Shaping a minibinder against a DUF3303 protein

The target is a DUF3303 domain-containing protein from the Terrabacteria group: MLLISLANVRTGTDRERIARRVHWSYPPGLKLIAEYWLQTDNPRLISIVEADDIASVMAATSAWDDVFSFNVVPACTAEQGLEIAKKMLS

We start from this 89-residue binder: SERARVVAEFLRRRGRSPELVREAARAVLRMSDNQFNVLLNFMRLAENDPEVARQVELHLEFYARYGYLGFDPETAEEWRRLWEEFRRQ

In silico complex, binder last:
Amino acid sequence: MLLISLANVRTGTDRERIARRVHWSYPPGLKLIAEYWLQTDNPRLISIVEADDIASVMAATSAWDDVFSFNVVPACTAEQGLEIAKKMLS
Amino acid sequence: SERARVVAEFLRRRGRSPELVREAARAVLRMSDNQFNVLLNFMRLAENDPEVARQVELHLEFYARYGYLGFDPETAEEWRRLWEEFRRQ
């Protein structure tokens, strides 16, 4: 399933977040499509991932729970959305 | 609590036993607000996606059996091992 994670920083965690990200890899079951670091705090980070199951998502977000809060939302590509829309209009 | 009520309602709609409902509801009270919010988004997705619904149910059953296990570097490998063993059932 395609997901977008919006990560908001927790106060006073800049050094810890950067140090941890340098050595951290996405767990098996999450395929990173894109990750963007924003010039704002809330959200600071956008991750676009393909997930095999929710357990991988829970594991990844739990690894960062002390320094980020997350909003994880379902997504589709524009191509997928247009395909659905065409069916609704026909 | 509202958290426990939402989880209990989800599992009752899926016909799960009162014992499982009680234990899952108890387990999610140990989750942080952040972690529960992620789970809640998946429960909302489950309304229109049977595979997501199946995965949420399986994940809640795991929490009911083992309690909520917060991420901890010292126990991370044990958590992963328990999850892999559990999902094979």

The site pairs a target helix, carrying I54, A55, V57 and M58, with strands bearing M1, L3 and F68 to P74. Target aspartates D53 and D65 flank the helix, and the binder approaches mainly with its third and fourth helices. All structures and effects here come from computation, with no experiment behind them. Each trial modifies the template, our best design so far.

1. We begin with L to M at position 39, F to L at 42 and Y to D at 68, and the modelled interface is essentially unchanged. On helix 3, the smaller L42 keeps target I54 but loses M1, L3 and V57, while M39 only grazes the target and loop residue D68 makes no lasting contact. Gains nearby, including a hydrogen bond from binder N37, may compensate. The starting design remains the template.

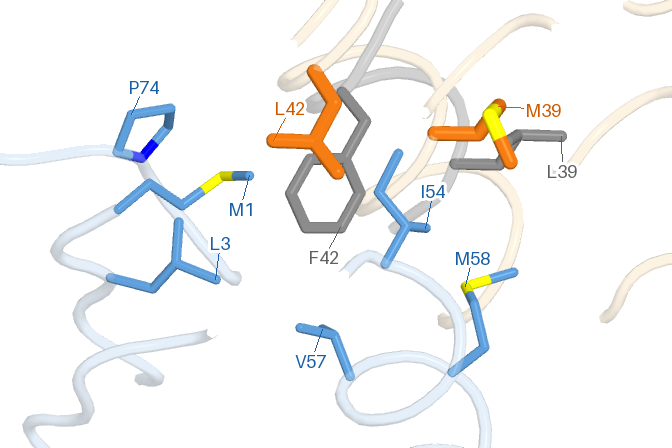
F to L at 42 and L to M at 39 near target M1, L3, I54 and M58, with old side chains gray, new ones orange and target residues blue. Only one of the repeated predictions is pictured each time, with dashes for its possible hydrogen bonds; a bond that most other predictions lack is treated as absent in the text.

2. Next come H to L at position 59, L to F at 69 and R to A at 88. The predicted effect is positive. On helix 4, L59 rests against target I54 and A55, though not M58, which histidine also reached. Leucine plausibly suits this nonpolar patch better than a polar ring, but the other substitutions, both without steady target contact, may contribute. All three carry forward.

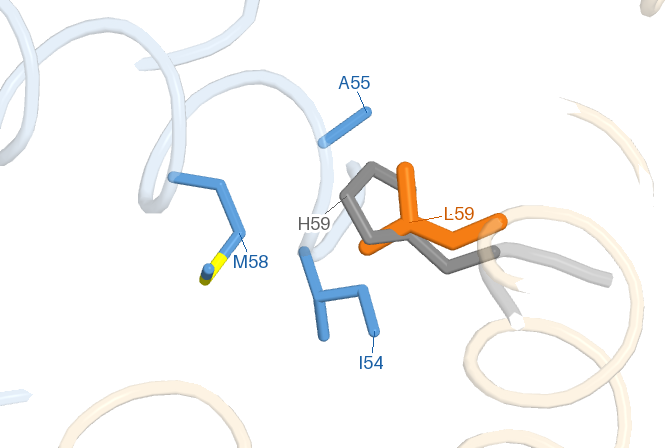
H to L at 59 beside target I54, A55 and M58.

3. With F to Y at position 42, L to V at 45 and Q to D at 55, the modelled interface improves. Y42 preserves the ring's packing against target M1, L3, I54 and V57, and V45, on the same helix, adds M1 to its P74 contact. On helix 4, D55 keeps glutamine's hydrogen bond to the target's I54 backbone. Binder N37 also bonds to the V72 backbone, and V38 reaches I54 and V57, suggesting a snugger seat for helix 3. This becomes the template.

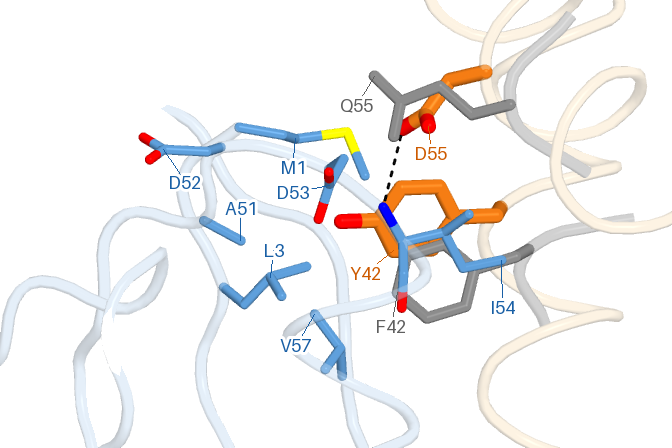
F to Y at 42 and Q to D at 55 near target M1, L3, D53 and I54.

4. Now take N to L at position 34, V to I at 38 and R to Y at 80. The modelled interface deteriorates. From helix 3, N34 hydrogen-bonds to target D65 and the backbone of F68 and F70; leucine can only pack there. Binder S32 and N37 lose bonds too. These losses probably outweigh I38's added contact with target T61 and the new bonds from Y80, on helix 5, to G29 and S56.

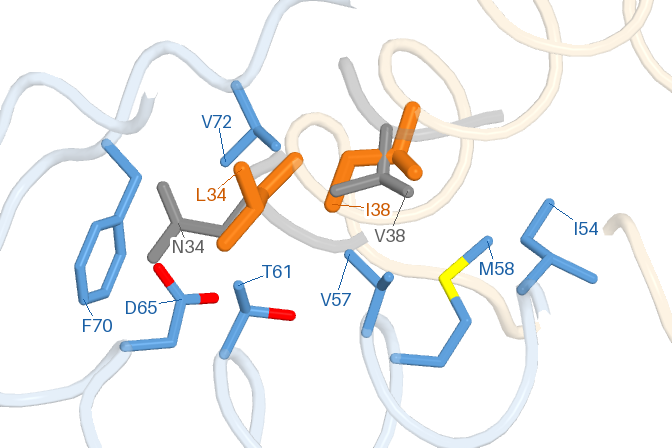
V to I at 38 and N to L at 34 near target M58, T61, D65 and F70.

5. For L to M at position 59, F to Q at 69 and R to F at 87, the predicted effect is negative. M59 lets go of target A55, while position 69 stays out of contact. On helix 5, F87 cannot replace arginine's salt bridge to target D53, and binder W83 loses its bond to that aspartate, so lost polar pairing may share the blame.

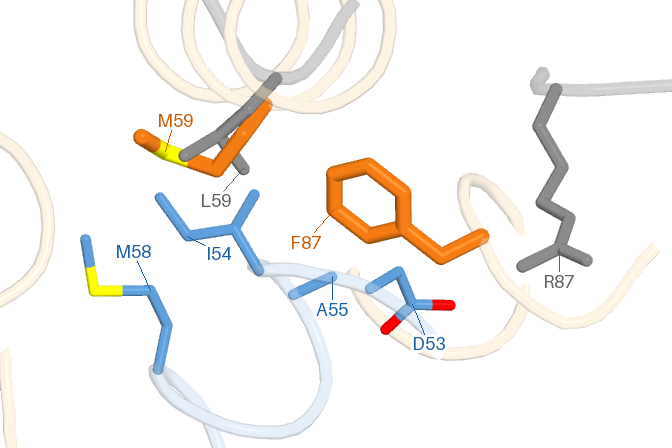
L to M at 59 and R to F at 87 near target D53, I54, A55 and M58.

6. We try Y to R at position 68, G to P at 70 and F to L at 86, and the modelled interface improves. Glycine made no steady contact, whereas P70 sits against target A55 and may stiffen its loop. Positions 68 and 86 lack steady contacts before and after, although we cannot exclude indirect effects. We keep all three, and in this template binder F69 lies against target M58.

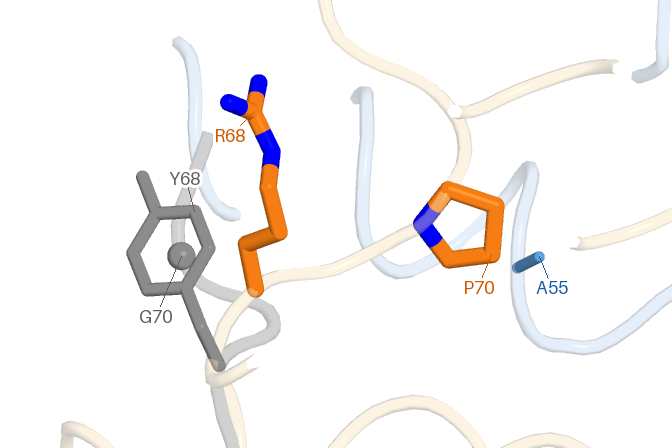
G to P at 70 and Y to R at 68 with target A55, the old binder laid onto the new pose.

7. L to Q at position 59, F to A at 69 and P to E at 73 have a strongly negative predicted effect. Q59 brings a polar amide to a nonpolar patch and loses target A55, as do binder F71 and W83. A69 hardly reaches target M58, and loop position 73 remains out of contact. Poorer covering of the target helix is the likely cost.

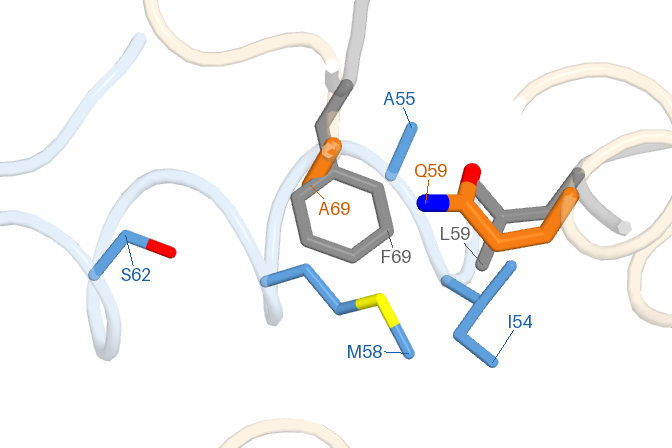
L to Q at 59 and F to A at 69 near target I54, A55 and M58.

8. After N to H at position 37, Y to R at 42 and D to Y at 72, the modelled interface deteriorates sharply, and the binder cannot be placed reliably. In the template, N37 bonds to target N71 and V72, Y42 covers nonpolar side chains, and loop residue D72 has no steady partner. Burying arginine's charge or disturbing those bonds could each be costly, but we have no dependable new contacts to check.

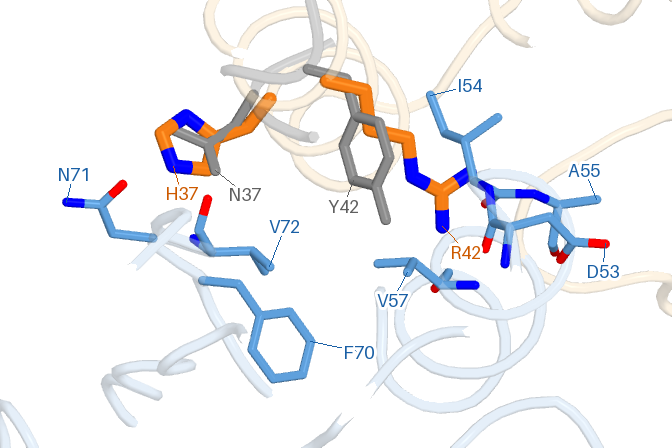
Y to R at 42 and N to H at 37, laid onto the template's pose near target I54, V57, N71 and V72.

9. Consider S to T at position 32, Y to F at 42 and F to L at 69. The predicted effect is negative. Yet loop residue T32 keeps the bond to target D65 and adds packing, F42 touches the same residues as tyrosine, and L69 still meets M58. The contacts leave this result unexplained.

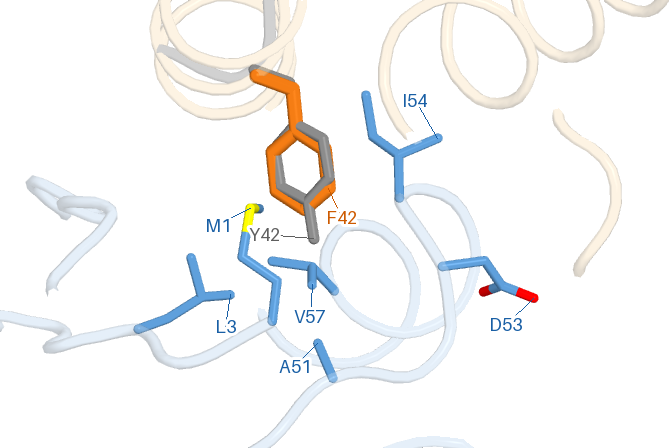
Y to F at 42 among target M1, L3, I54 and V57.

10. With N to F at position 34, L to V at 59 and P to L at 70, the modelled interface deteriorates greatly, leaving no trustworthy binding arrangement. Phenylalanine cannot make N34's side-chain hydrogen bonds, valine is shorter than the leucine spanning target I54, A55 and M58, and L70 gives up proline's rigidity beside A55. Any of these might be responsible.

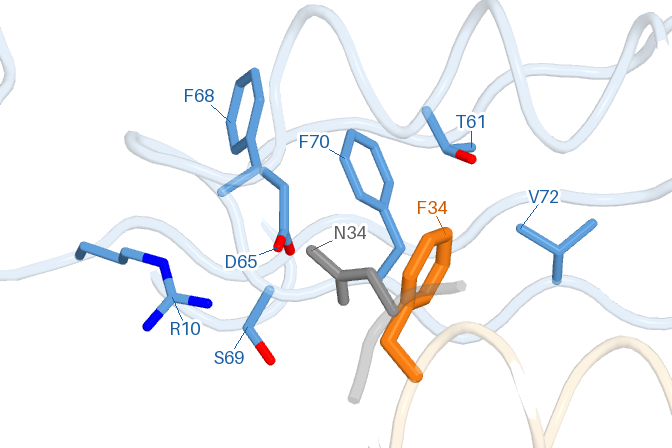
N to F at 34 near target D65, F68 and F70.

11. Here we have N to E at position 34, V to N at 45 and D to E at 72, and the predicted effect is strongly negative. E34 gains a salt bridge to target R10 but abandons D65 and the strand backbone, where asparagine can both donate and accept hydrogen bonds. The polar N45 loses target M1, and position 72 stays out of contact. The new charge pair apparently cannot repay these losses.

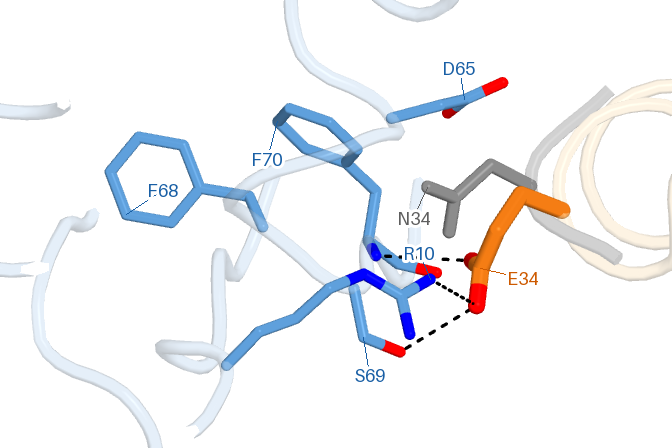
N to E at 34 near target R10, D65, F68 and F70.

12. The modelled interface deteriorates markedly with N to Y at position 41, D to E at 55 and L to I at 59. On helix 3, Y41 packs against target V72 and P74 but forfeits asparagine's bond to the V72 backbone, and neighboring N37 loses its bonds too. E55 keeps aspartate's contacts, while I59 loses target A55. Weaker attachment along the strand seems a likely cause.

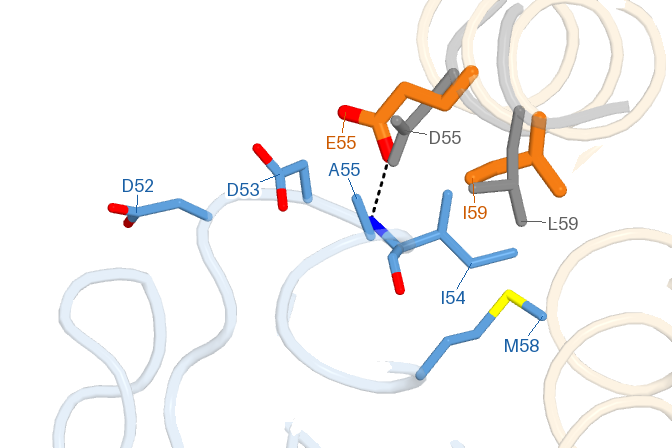
D to E at 55 and L to I at 59 near target D53, I54, A55 and M58.

13. Y to T at position 42, D to E at 55 and F to M at 71 give a negative predicted effect. Of the ring's target partners, small T42 retains only I54. The longer E55 adds a backbone bond to target A55 but brings its charge close to D53. In the loop, M71 adds target A59, probably too little to offset the lost packing and the repulsion.

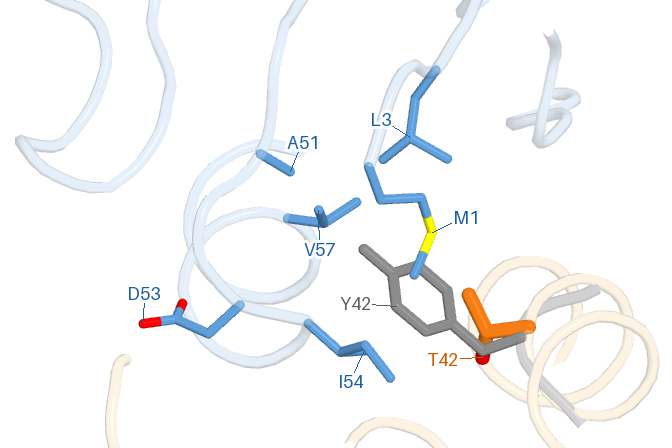
Y to T at 42 among target M1, L3, I54 and V57.

14. We turn to V to Q at position 6, Y to F at 42 and V to L at 45. The modelled interface deteriorates steeply. Position 6, on helix 1, makes no steady target contact either way. Both F42 and L45 lose target M1, and binder N37 loses its strand bonds, suggesting that helix 3 sits less well.

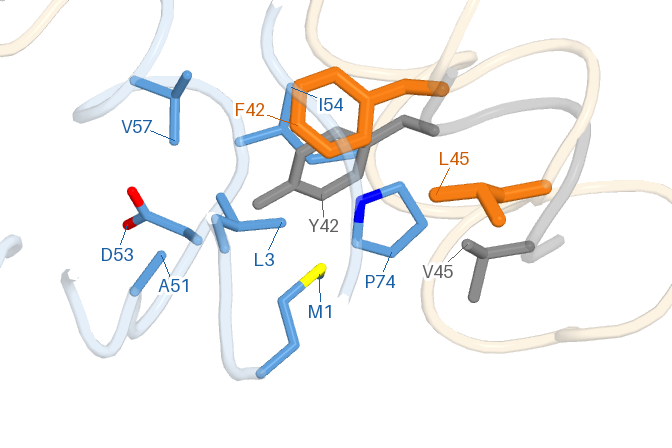
Y to F at 42 and V to L at 45 near target M1, L3 and P74.

15. When P to E at position 18 accompanies Y to F at 42 and V to L at 45, the predicted effect is strongly negative. Position 18, on helix 2, stays out of contact. F42 keeps target M1 this time, but L45 again loses it, and binder N37 releases N71. The repetition implicates the shared pair of substitutions without separating them.

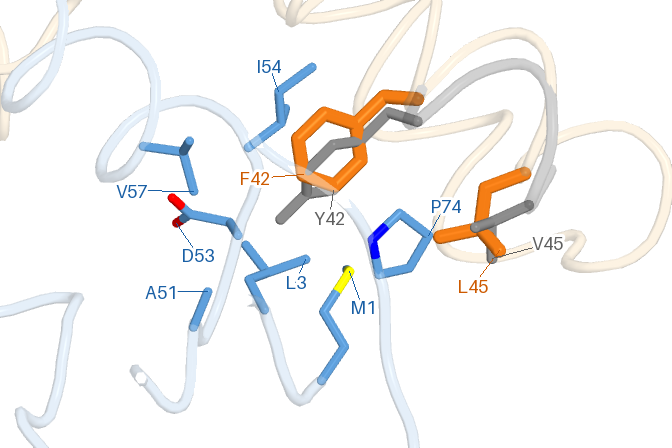
Y to F at 42 and V to L at 45 near target M1, I54, V57 and P74.

16. With V to I at position 38, Y to F at 42 and F to L at 69, the modelled interface deteriorates. Each keeps its target partners, but binder N37 loses its bonds, N41 leaves target P74, and binder D55 nears the like charge of D53. Extra bulk at 38 may nudge helix 3. Every return to F42 fares worse, though never tested alone, and no hydrogen bond from tyrosine's hydroxyl appears to explain it.

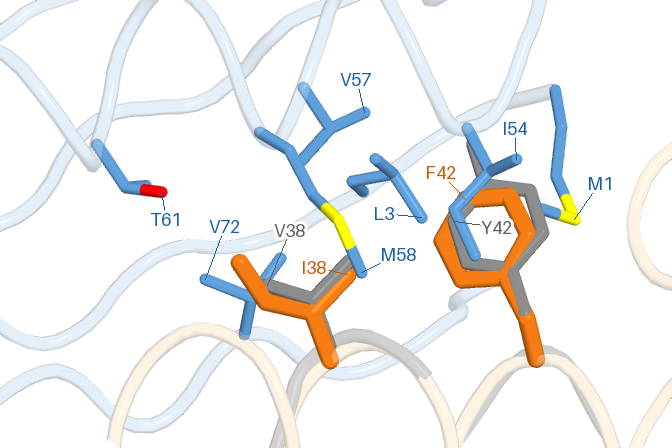
V to I at 38 and Y to F at 42 near target I54, V57, M58 and V72.

The best design is the template from trial 6, which combines the substitutions of trials 2, 3 and 6. Its interface is confidently modelled and predicted to be far better than the starting one: SERARVVAEFLRRRGRSPELVREAARAVLRMSDNQFNVLLNYMRVAENDPEVARDVELLLEFYARYGRFPFDPETAEEWRRLWEELRAQ

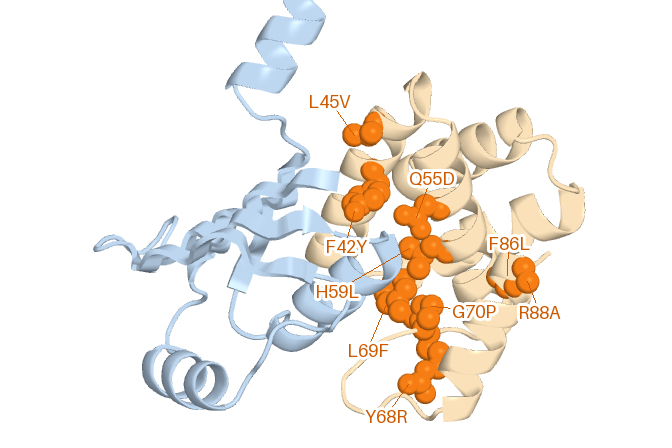
The final complex, target pale blue and binder pale orange, with side chains that differ from the start as orange spheres.

So what does this target want? Bearing in mind that substitutions always came in groups, the predictions favor a polar edge beside a closely fitted nonpolar core. Binder N34, N37 and N41 supply compact amides for the target strand from F68 to V72, while S32 and N34 bond to D65. The core takes valines at binder positions 38 and 45 and tyrosine at 42, covering target M1, L3, I54, V57 and P74. Over the target helix, the models favor binder D55 for the I54 backbone, L59 and P70 against A55, and the F69 ring against M58. They disfavor bulky or acidic replacements for the asparagines, polar or charged substitutes in the core, and a longer acid reaching toward target D53.